# Reshaping a Minibinder for a Bacterial Response Regulatory Domain

The target is a response regulatory domain-containing protein from Bacteria. Such domains commonly act as switches in bacterial signalling.

Target sequence: MGRFFHDHKVSDALRLLCIDNDPANRRLIAEYANILNWSVCLPADLASAKSLAREHTFNAIVMDRDLGADVVGTDIMRELRDGDGPNADTPFLMCTGRQWEEIAAEVQALNLGAYLQKPVSLARFEEAILSILDEQVFYPSNDSVC

The binder is an 89-residue minibinder.

Starting binder sequence: SFVLFILLYLQEEAEVAKESYIAAGVDDEDEIREAIKERLLDAMREVYDREDDPDFKKLAIKIALQNVAEDPEFGLDAQEIWDEFLRRR

Predicted structure:
């Protein structure tokens, strides 16, 4: 319990969208949101995810990089940023199985707010979301970058 | 929730193992570490057998193990324990 100290009032306002095609990871994020007392939408398919992103404003969007078929999460991010919908300015967090070294240039070039490598821990999930809401990036340490 | 239960359960089992060996007068750090490892492997197997969702339970157990291993008080290697867990089935 000591590891999960949290200011209750800050967390009650957060609304997240999680776009991930792995049911196990969606269930994990749902349980994390419940523990943190955050609200999260976890659509099971891409059409539902896009409908939610067009209809509602989220504080942050957690995006899987590899969504199957020809769908890449960064393309969805660009679509939302380039449009005039409610999430054009919403910060994005990439959640992926890929190593940081493999995707760091992409993350930084696209100005993504954060990177989380799967499997995502509760502590890192909380830190990453709070960091990008505080306009700070969440990347691996300087030792990992170079 | 299942994730919260596993996080707390593995942490408690590691603490119990360490405290039991210290209380028994063991001061060999390697012996205590091996006791913690064995207790965690047993707990992980018990939790694995209780949950039916195969992909989710492996994910949740691996995360809970990594959480315990981040505590330097235990001196654990999460990958070593995870590899042994998979080997034992």
């Amino acid at each position: 319990m000591g590891r999960f100290f949290h200011d209750h009032k800050v967390s009650d306002a957060l609304r997240l969208l999680c776009i991930d095609n792995d049911p196990a990871n969606r269930r994990l994020i749902a349980e994390y949101a419940n523990i943190l007392n955050w609200s999260v939408c976890l659509p099971a398919d891409l059409a539902s995810a896009k409908s939610l992103a067009r209809e509602h404003t989220f504080n942050a969007i957690v995006m899987d990089r590899d969504l199957g078929a020809d769908v890449v999460g960064t393309d969805i991010m660009r679509e939302l940023r380039d449009g005039d919908g409610p999430n054009a300015d919403t910060p994005f967090l990439m959640c992926t199985g890929r190593q940081w070294e493999e995707i760091a240039a992409e993350v930084q070039a696209l100005n993504l707010g954060a990177y989380l490598q799967k499997p995502v821990s509760l502590a890192r999930f909380e830190e990453a979301i709070l960091s990008i809401l505080d306009e700070q990036v969440f990347y691996p340490s300087n030792d990992s970058v170079c | 929730s299942f994730v919260l239960f596993i996080l707390l359960y593995l942490q408690e089992e590691a603490e119990v193992a360490k405290e039991s060996y210290i209380a028994a007068g063991v001061d060999d750090e390697d012996e205590i570490r091996e006791a913690i490892k064995e207790r965690l492997l047993d707990a992980m197997r018990e939790v694995y057998d209780r949950e039916d969702d195969p992909d989710f339970k492996k994910l949740a157990i691996k995360i809970a193990l990594q959480n315990v291993a981040e505590d330097p008080e235990f001196g654990l290697d999460a990958q070593e324990i995870w590899d042994e867990f998979l080997r034992r089935r």

All structures and outcomes here are computed, not measured: each change in binding reflects how a structure prediction model rates that variant's interface.

In the starting model, the binder meets two neighbouring patches of the target: a helix running from A24 to I35, and a stretch from P119 to R124. The binder's first helix and the residue before it lie near the far end of the target helix. There, S1 hydrogen-bonds to the target's E31, F2 and V3 reach E31 through their backbones, V3 also rests against E31 and Y32, and L4 covers I35. In the loop before the binder's third helix, E51 and D53 both form salt bridges with the target's R27. On the third helix, F56 lies over A24, R27, L28 and E31, L59 over A24, L28 and P119, and I63 over L28 and P119.

Each candidate below carries several substitutions at once and is compared with the working design, the best found up to that point. When a candidate replaces the working design, all its substitutions are kept.

## S1N, D55R, F56V, I63F

Binding of the binder after S1N, D55R, F56V and I63F is predicted to be far worse than that of the working design, which stays unchanged. S1 bonds to the target's E31, F56 and I63 supply greasy contact, and D55 only grazes A24. The model cannot place the variant reliably, so its new contacts are unknown. One plausible factor is F56V, which puts a much smaller side chain where a broad aromatic ring covered the target helix.

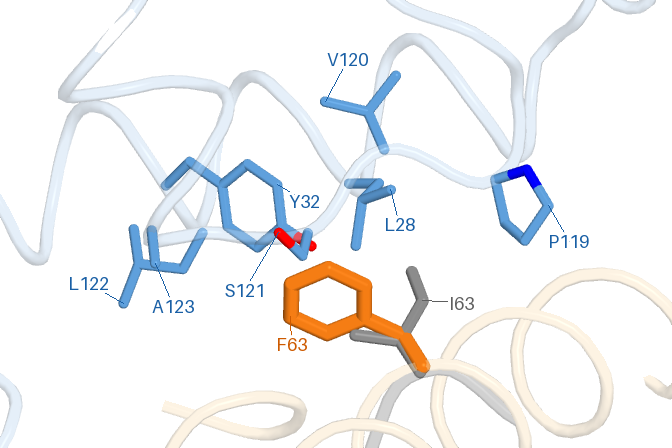
I63F near the target's L28, P119 and V120, with the old side chain gray, the new one orange and target residues blue, laid onto the earlier design's pose. Here and below, any dashes link polar atoms that lie close in one sampled model; the description keeps to bonds found in a majority of the models.

## S1V, V3Y, I63F, D71Y

S1V, V3Y, I63F and D71Y together are a large predicted loss for binding, and the working design is kept. S1 gives up a polar side chain that bonded to the target's E31, while V3, tucked against E31 and Y32, becomes a large aromatic. I63F adds bulk beside L28 and P119; D71 had no lasting contact to lose. With no dependable pose, the likeliest reading is that the added size at 3 and 63 is hard to accommodate.

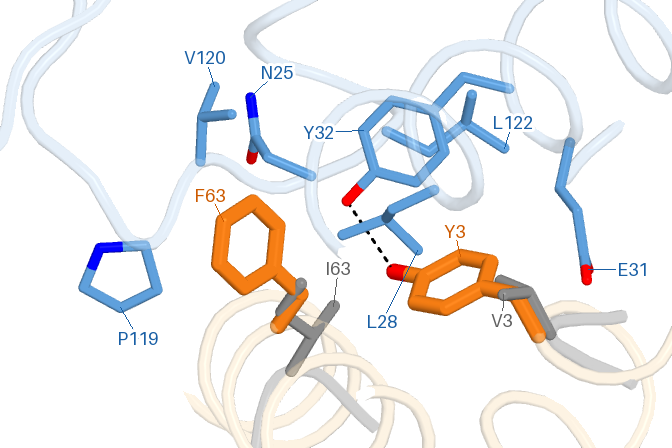
V3Y and I63F beside the target's L28, E31, Y32 and P119.

## S1A, F2Y, L4M, E70K

Against the target, the S1A, F2Y, L4M, E70K variant is predicted to perform far worse than the working design, so none of the four is adopted. S1A removes the hydroxyl group, and with it the side chain's means of hydrogen-bonding to the target's E31. F2 uses its backbone there, so F2Y need not break that bond directly. L4M keeps a greasy side chain for I35, and E70 had no settled contact. Losing the serine's bond may contribute, but the variant's placement is too uncertain to show it.

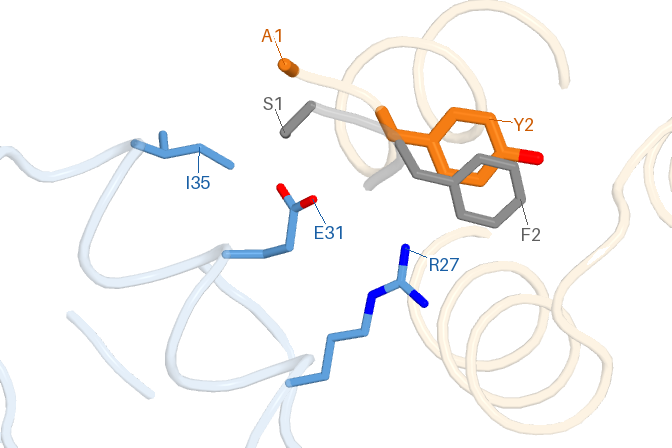
S1A and F2Y near the target's R27, E31 and I35.

## L59Q, N67S

Model output for L59Q with N67S: strongly impaired predicted binding to the target. The working design carries on as before. L59 sits mid-helix against the target's A24, L28 and P119, a largely nonpolar surface, whereas N67 makes no steady contact in this model. The polar amide of glutamine is probably a poorer match for that surface than leucine, though the variant has no trustworthy pose and the two changes were not separated.

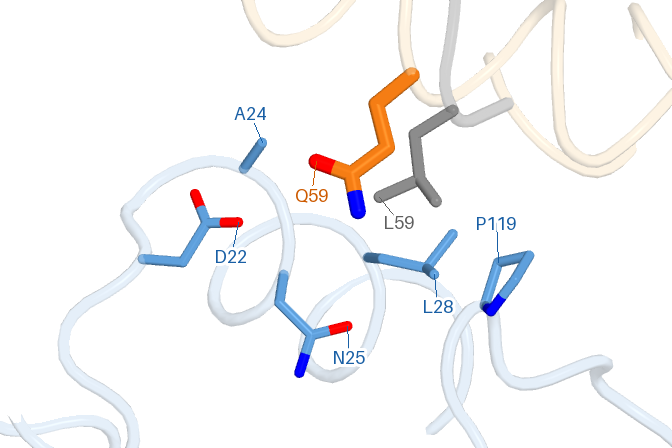
L59Q beside the target's A24, N25, L28 and P119.

## F2W, L4Q, D53G, F56D

Binding of the binder after F2W, L4Q, D53G and F56D is predicted to be far worse than that of the working design, which remains in place. L4 covers the target's I35, D53 pairs with R27, and F56 spans A24, R27, L28 and E31. The replacements put polar groups at 4 and 56 and remove the charge at 53. A likely problem is F56D, which swaps a large greasy ring for a small negative group close to the target's own acidic E31. The model offers no reliable new arrangement.

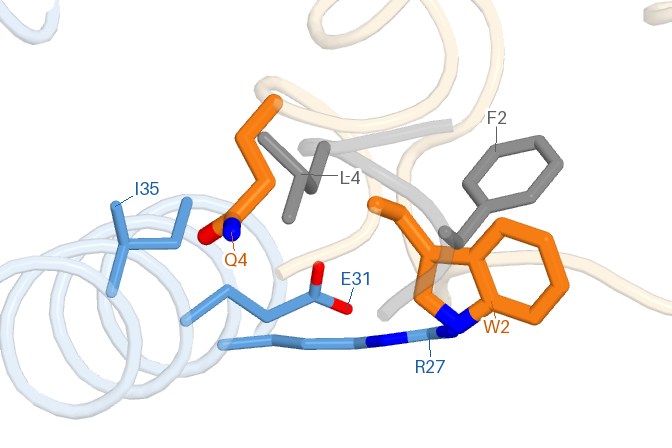
F2W and L4Q around the target's R27, E31 and I35, laid onto the earlier design's pose.

## F2N, L8Q, Q11M, F56Y

F2N, L8Q, Q11M and F56Y together are another large predicted loss for binding, and the working design does not change. F56Y is the mildest swap at the interface: it keeps the aromatic ring but adds a hydroxyl group where phenylalanine lies on the target's A24, R27, L28 and E31. F2 bonds to E31 only through its backbone, and L8 and Q11 have no steady target contact. The old contacts do not reveal which change matters, and the new ones cannot be read.

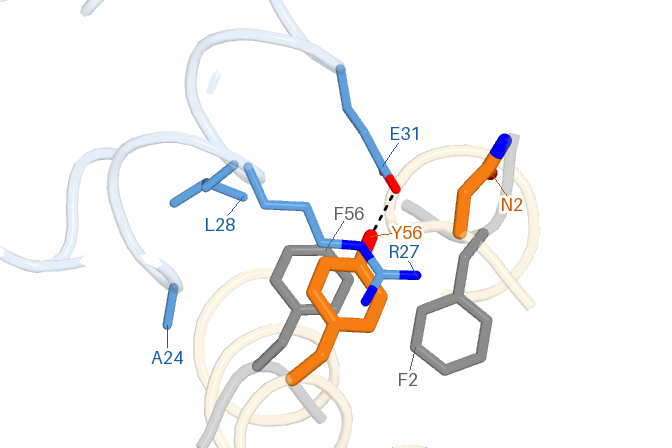
F2N and F56Y near the target's A24, R27, L28 and E31.

## F56M, Q66N

Against the target, the F56M, Q66N variant is predicted to perform far worse than the working design, so both positions keep their original residues. Methionine is still greasy, but it lacks the flat ring that F56 lays across the target's A24, R27, L28 and E31. Q66 has only a marginal contact with P119, and asparagine is shorter. Loss of the ring is a reasonable suspicion, not a demonstrated cause, because the model does not settle on a pose.

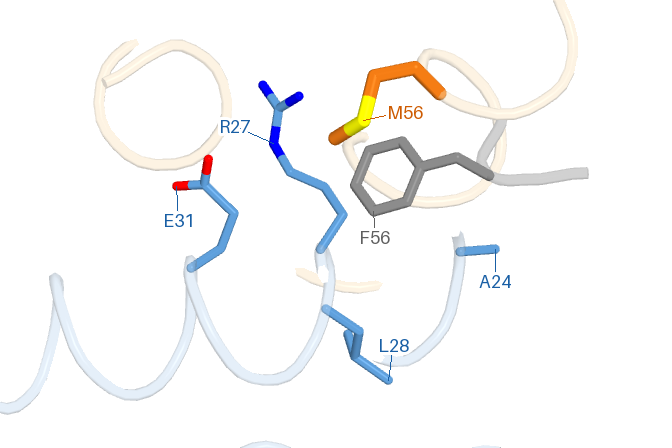
F56M over the target's A24, R27, L28 and E31.

## E51N, E70D

Model output for E51N with E70D: strongly impaired predicted binding to the target. Neither substitution enters the working design. E51, in the loop, forms a salt bridge with the target's R27; asparagine is neutral and cannot replace that charge pairing. E70D keeps the negative charge on a shorter side chain, at a position with no steady contact. The lost charge at 51 is the clearer candidate cause, although the variant's interface is unresolved.

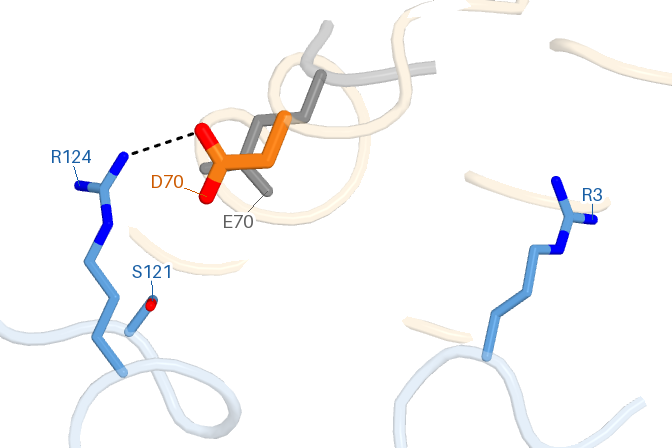
E70D near the target's R3, S121 and R124.

## F2Y, L7F, Q11V, L41F

Binding of the binder after F2Y, L7F, Q11V and L41F is predicted to be far worse than that of the working design, which is retained. F2 contributes a backbone bond to the target's E31, and L7 makes only a slight contact with L122. Q11 and L41 have no steady contact at all. With so little direct contact at stake and no dependable new pose, the contacts do not explain the size of the drop.

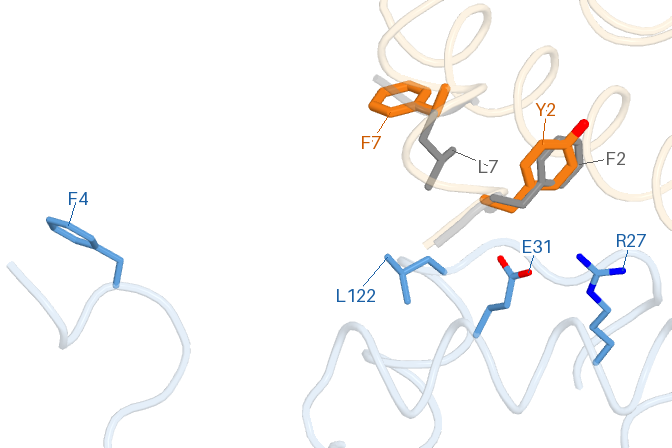
F2Y and L7F near the target's F4, R27, E31 and L122.

## L7M, L8N, F56M, N67F

L7M, L8N, F56M and N67F together are a large predicted loss for binding, leaving the working design as it was. F56M again replaces the ring over the target's A24, R27, L28 and E31 with a flexible chain. L7 lightly meets L122, while L8 and N67 have no steady target contact. The missing aromatic surface may again play a part, but three other changes accompany it and the model does not fix the variant's position.

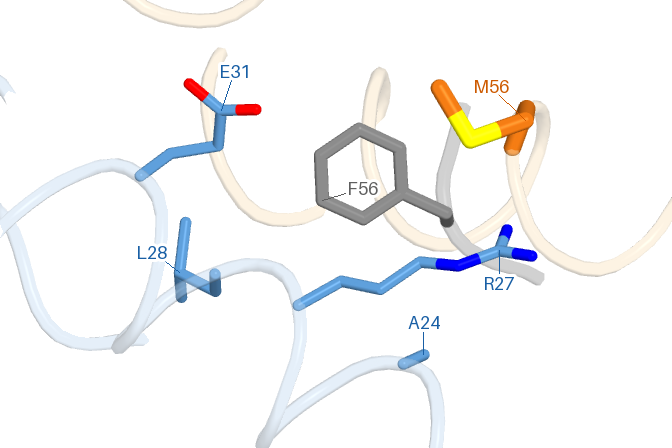
F56M beside the target's A24, R27, L28 and E31.

## E12R, I63A

Against the target, the E12R, I63A variant is predicted to perform far better than the working design, and it becomes the new one. E12 touches nothing on the target before or after the change. A63 keeps contact with the target's L28 but gives up P119. Elsewhere, V3 gains L28, L7 settles against L122 and L59 adds N25, while F2's backbone bond to E31 and E51's salt bridge with R27 disappear. The smaller alanine may let the neighbouring side chains sit closer, though E12R came with it and could also contribute.

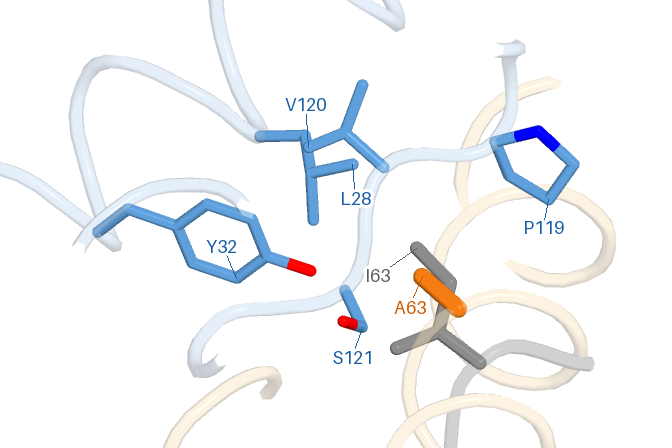
I63A near the target's L28, Y32, P119, V120 and S121.

## S1M, K62R, A63L, N67S

Model output for S1M, K62R, A63L and N67S: strongly impaired predicted binding to the target. The working design keeps S1, K62, A63 and N67. This time the pose is readable. M1 swaps the hydrogen bond to the target's E31 for contact with E31, N34 and I35, and L63 spreads over L28, P119, V120 and S121. But R62 leaves P119, and S67 loses N67's contact with S121 and its bonds to the backbone of L122 and A123. V3, L4 and L7 also lose contacts, while F2's backbone bond to E31 returns. Serine's shorter side chain may not reach what asparagine did.

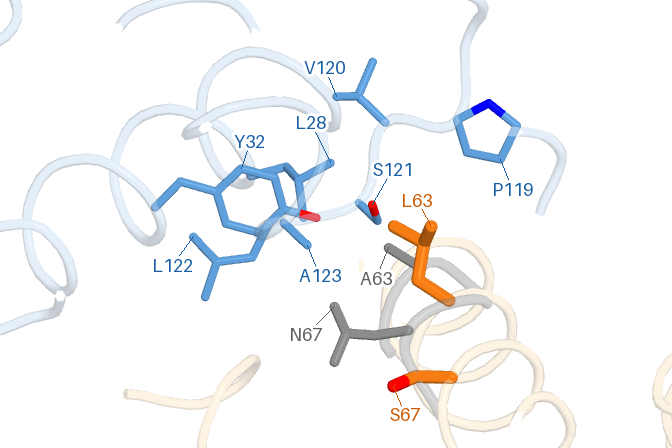
A63L and N67S near the target's L28, P119, S121, L122 and A123.

## L59F, E70R

Binding of the binder after L59F and E70R is predicted to be worse than that of the working design, so both are left out. F59 keeps the target's A24, N25, L28 and P119 and adds K118, and A63 gains P119. At 70, the working design's glutamate bonds to S121 and forms a salt bridge with R124. Arginine instead brings like charge close to R124, though it pairs with E127. That repulsion plausibly outweighs the added contacts.

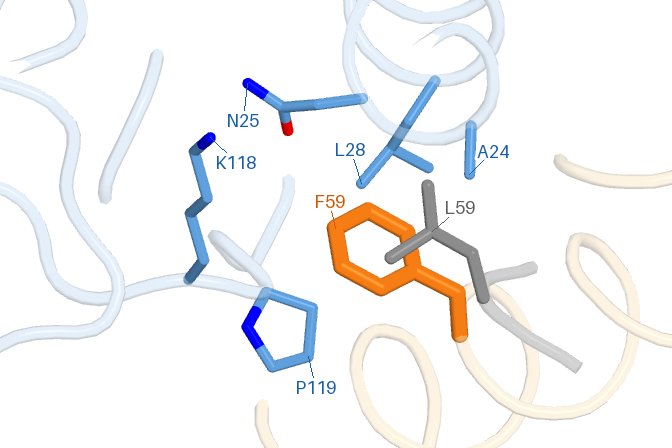
L59F over the target's A24, N25, L28, K118 and P119.

## V3K, A60V, K62V, A63Q

V3K, A60V, K62V and A63Q together are a large predicted loss for binding, and the working design is unaltered. V3 nestles against the target's L28, E31 and Y32 and bonds to E31 through its backbone. K62 touches P119, A63 touches L28, and A60 comes only marginally near L28. A charged lysine at 3 and a polar glutamine at 63 probably suit the greasy L28 less well, but the variant has no reliable pose to confirm this.

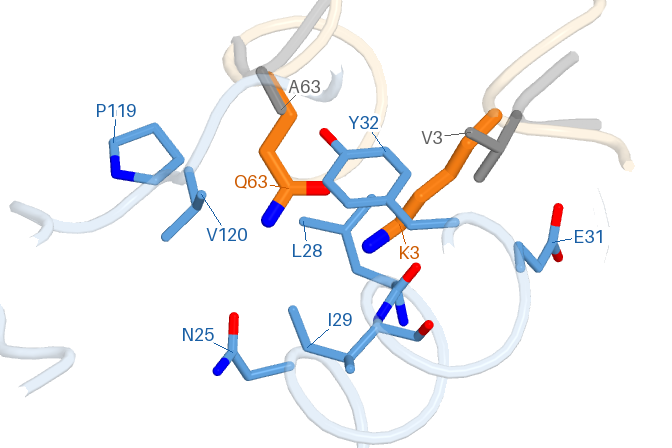
V3K and A63Q around the target's L28, E31, Y32 and P119, laid onto the earlier design's pose.

## Q11E, R45E, R50F, K62Q

Against the target, the Q11E, R45E, R50F, K62Q variant is predicted to perform better than the working design, and all four substitutions are carried forward. Q62 keeps K62's contact with the target's P119 without the positive charge. Positions 11, 45 and 50 have no steady target contact before or after. E51 regains its salt bridge with R27, while D53 loses its own and V3 loses its backbone bond to E31. This exchange of contacts does not clearly explain the gain.

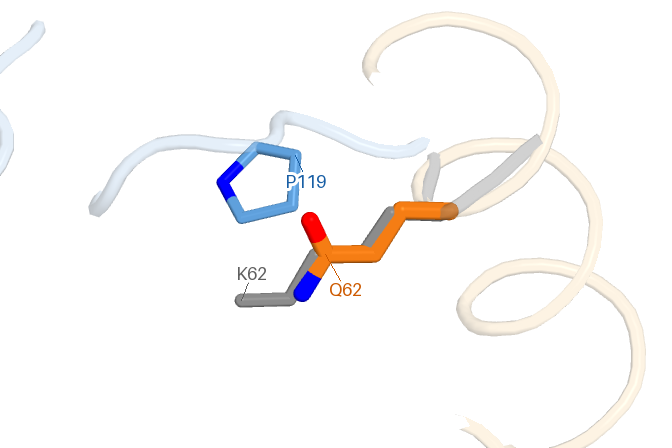
K62Q beside the target's P119.

## L4I, L7Y, L59Y, E70N

Model output for L4I, L7Y, L59Y and E70N: strongly impaired predicted binding to the target. The working design is not updated. I4 still covers the target's I35, and Y7 keeps L122 while adding hydrogen bonds to Y32 and the backbone of L122. Y59 bonds to D22 but loses L28. N70 loses the bond to S121 and the salt bridge with R124, V3 loses L28, and N67 loses S121 and the backbone of L122. Neutral asparagine cannot replace glutamate's charge pairing, which may be part of the cost.

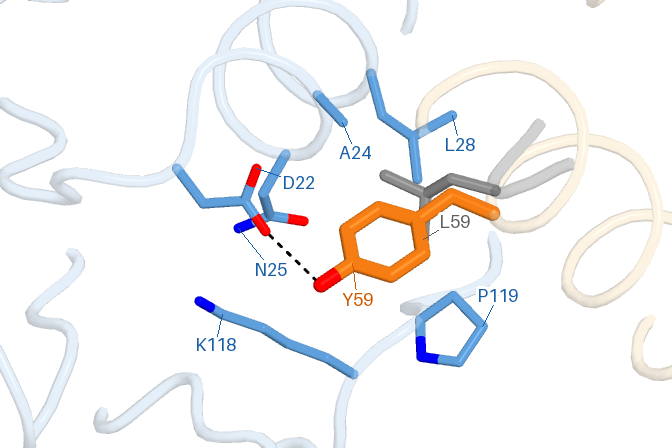
L59Y near the target's D22, A24, N25, L28 and P119.

## The final design

The best design overall is the one reached with Q11E, R45E, R50F and K62Q, added to E12R and I63A. It is predicted to bind far better than the starting design.

Final binder sequence: SFVLFILLYLEREAEVAKESYIAAGVDDEDEIREAIKERLLDAMEEVYDFEDDPDFKKLAIQAALQNVAEDPEFGLDAQEIWDEFLRRR

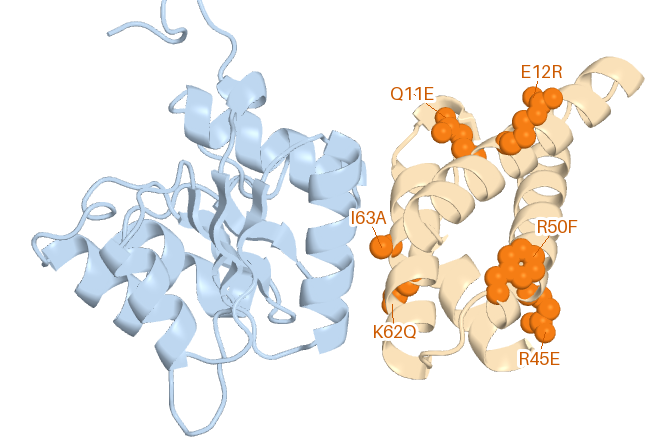
The whole final complex, with the target pale blue, the binder pale orange and the side chains that differ from the start shown as orange spheres.

## What this target wants from a binder

The predictions favor a greasy strip on the binder facing the target helix. F56 covers A24, R27 and L28; valine, aspartate, tyrosine and methionine there all appeared in losing candidates. L59 covers A24, N25, L28 and P119, and glutamine, phenylalanine and tyrosine fared no better. V3, L4 and L7 extend the strip to Y32, I35 and L122.

Position 63 seems to want a small side chain: alanine arrived with a large gain, while phenylalanine, leucine and glutamine came with losses. Next to it, Q62 meets P119 without needing a charge.

Polar groups matter at the edges. S1 bonds to E31, and an acidic loop residue pairs with R27; either E51 or D53 fills that role in the improved models. N67 bonds to the backbone of L122 and A123, and E70 pairs with R124. The predictions advise against positive charge at 70, and against shortening N67 to serine.

These lessons carry doubt, since every candidate combined substitutions and many had no readable pose. Better predicted binding also came with changes that never touch the target, so contacts alone do not tell the whole story.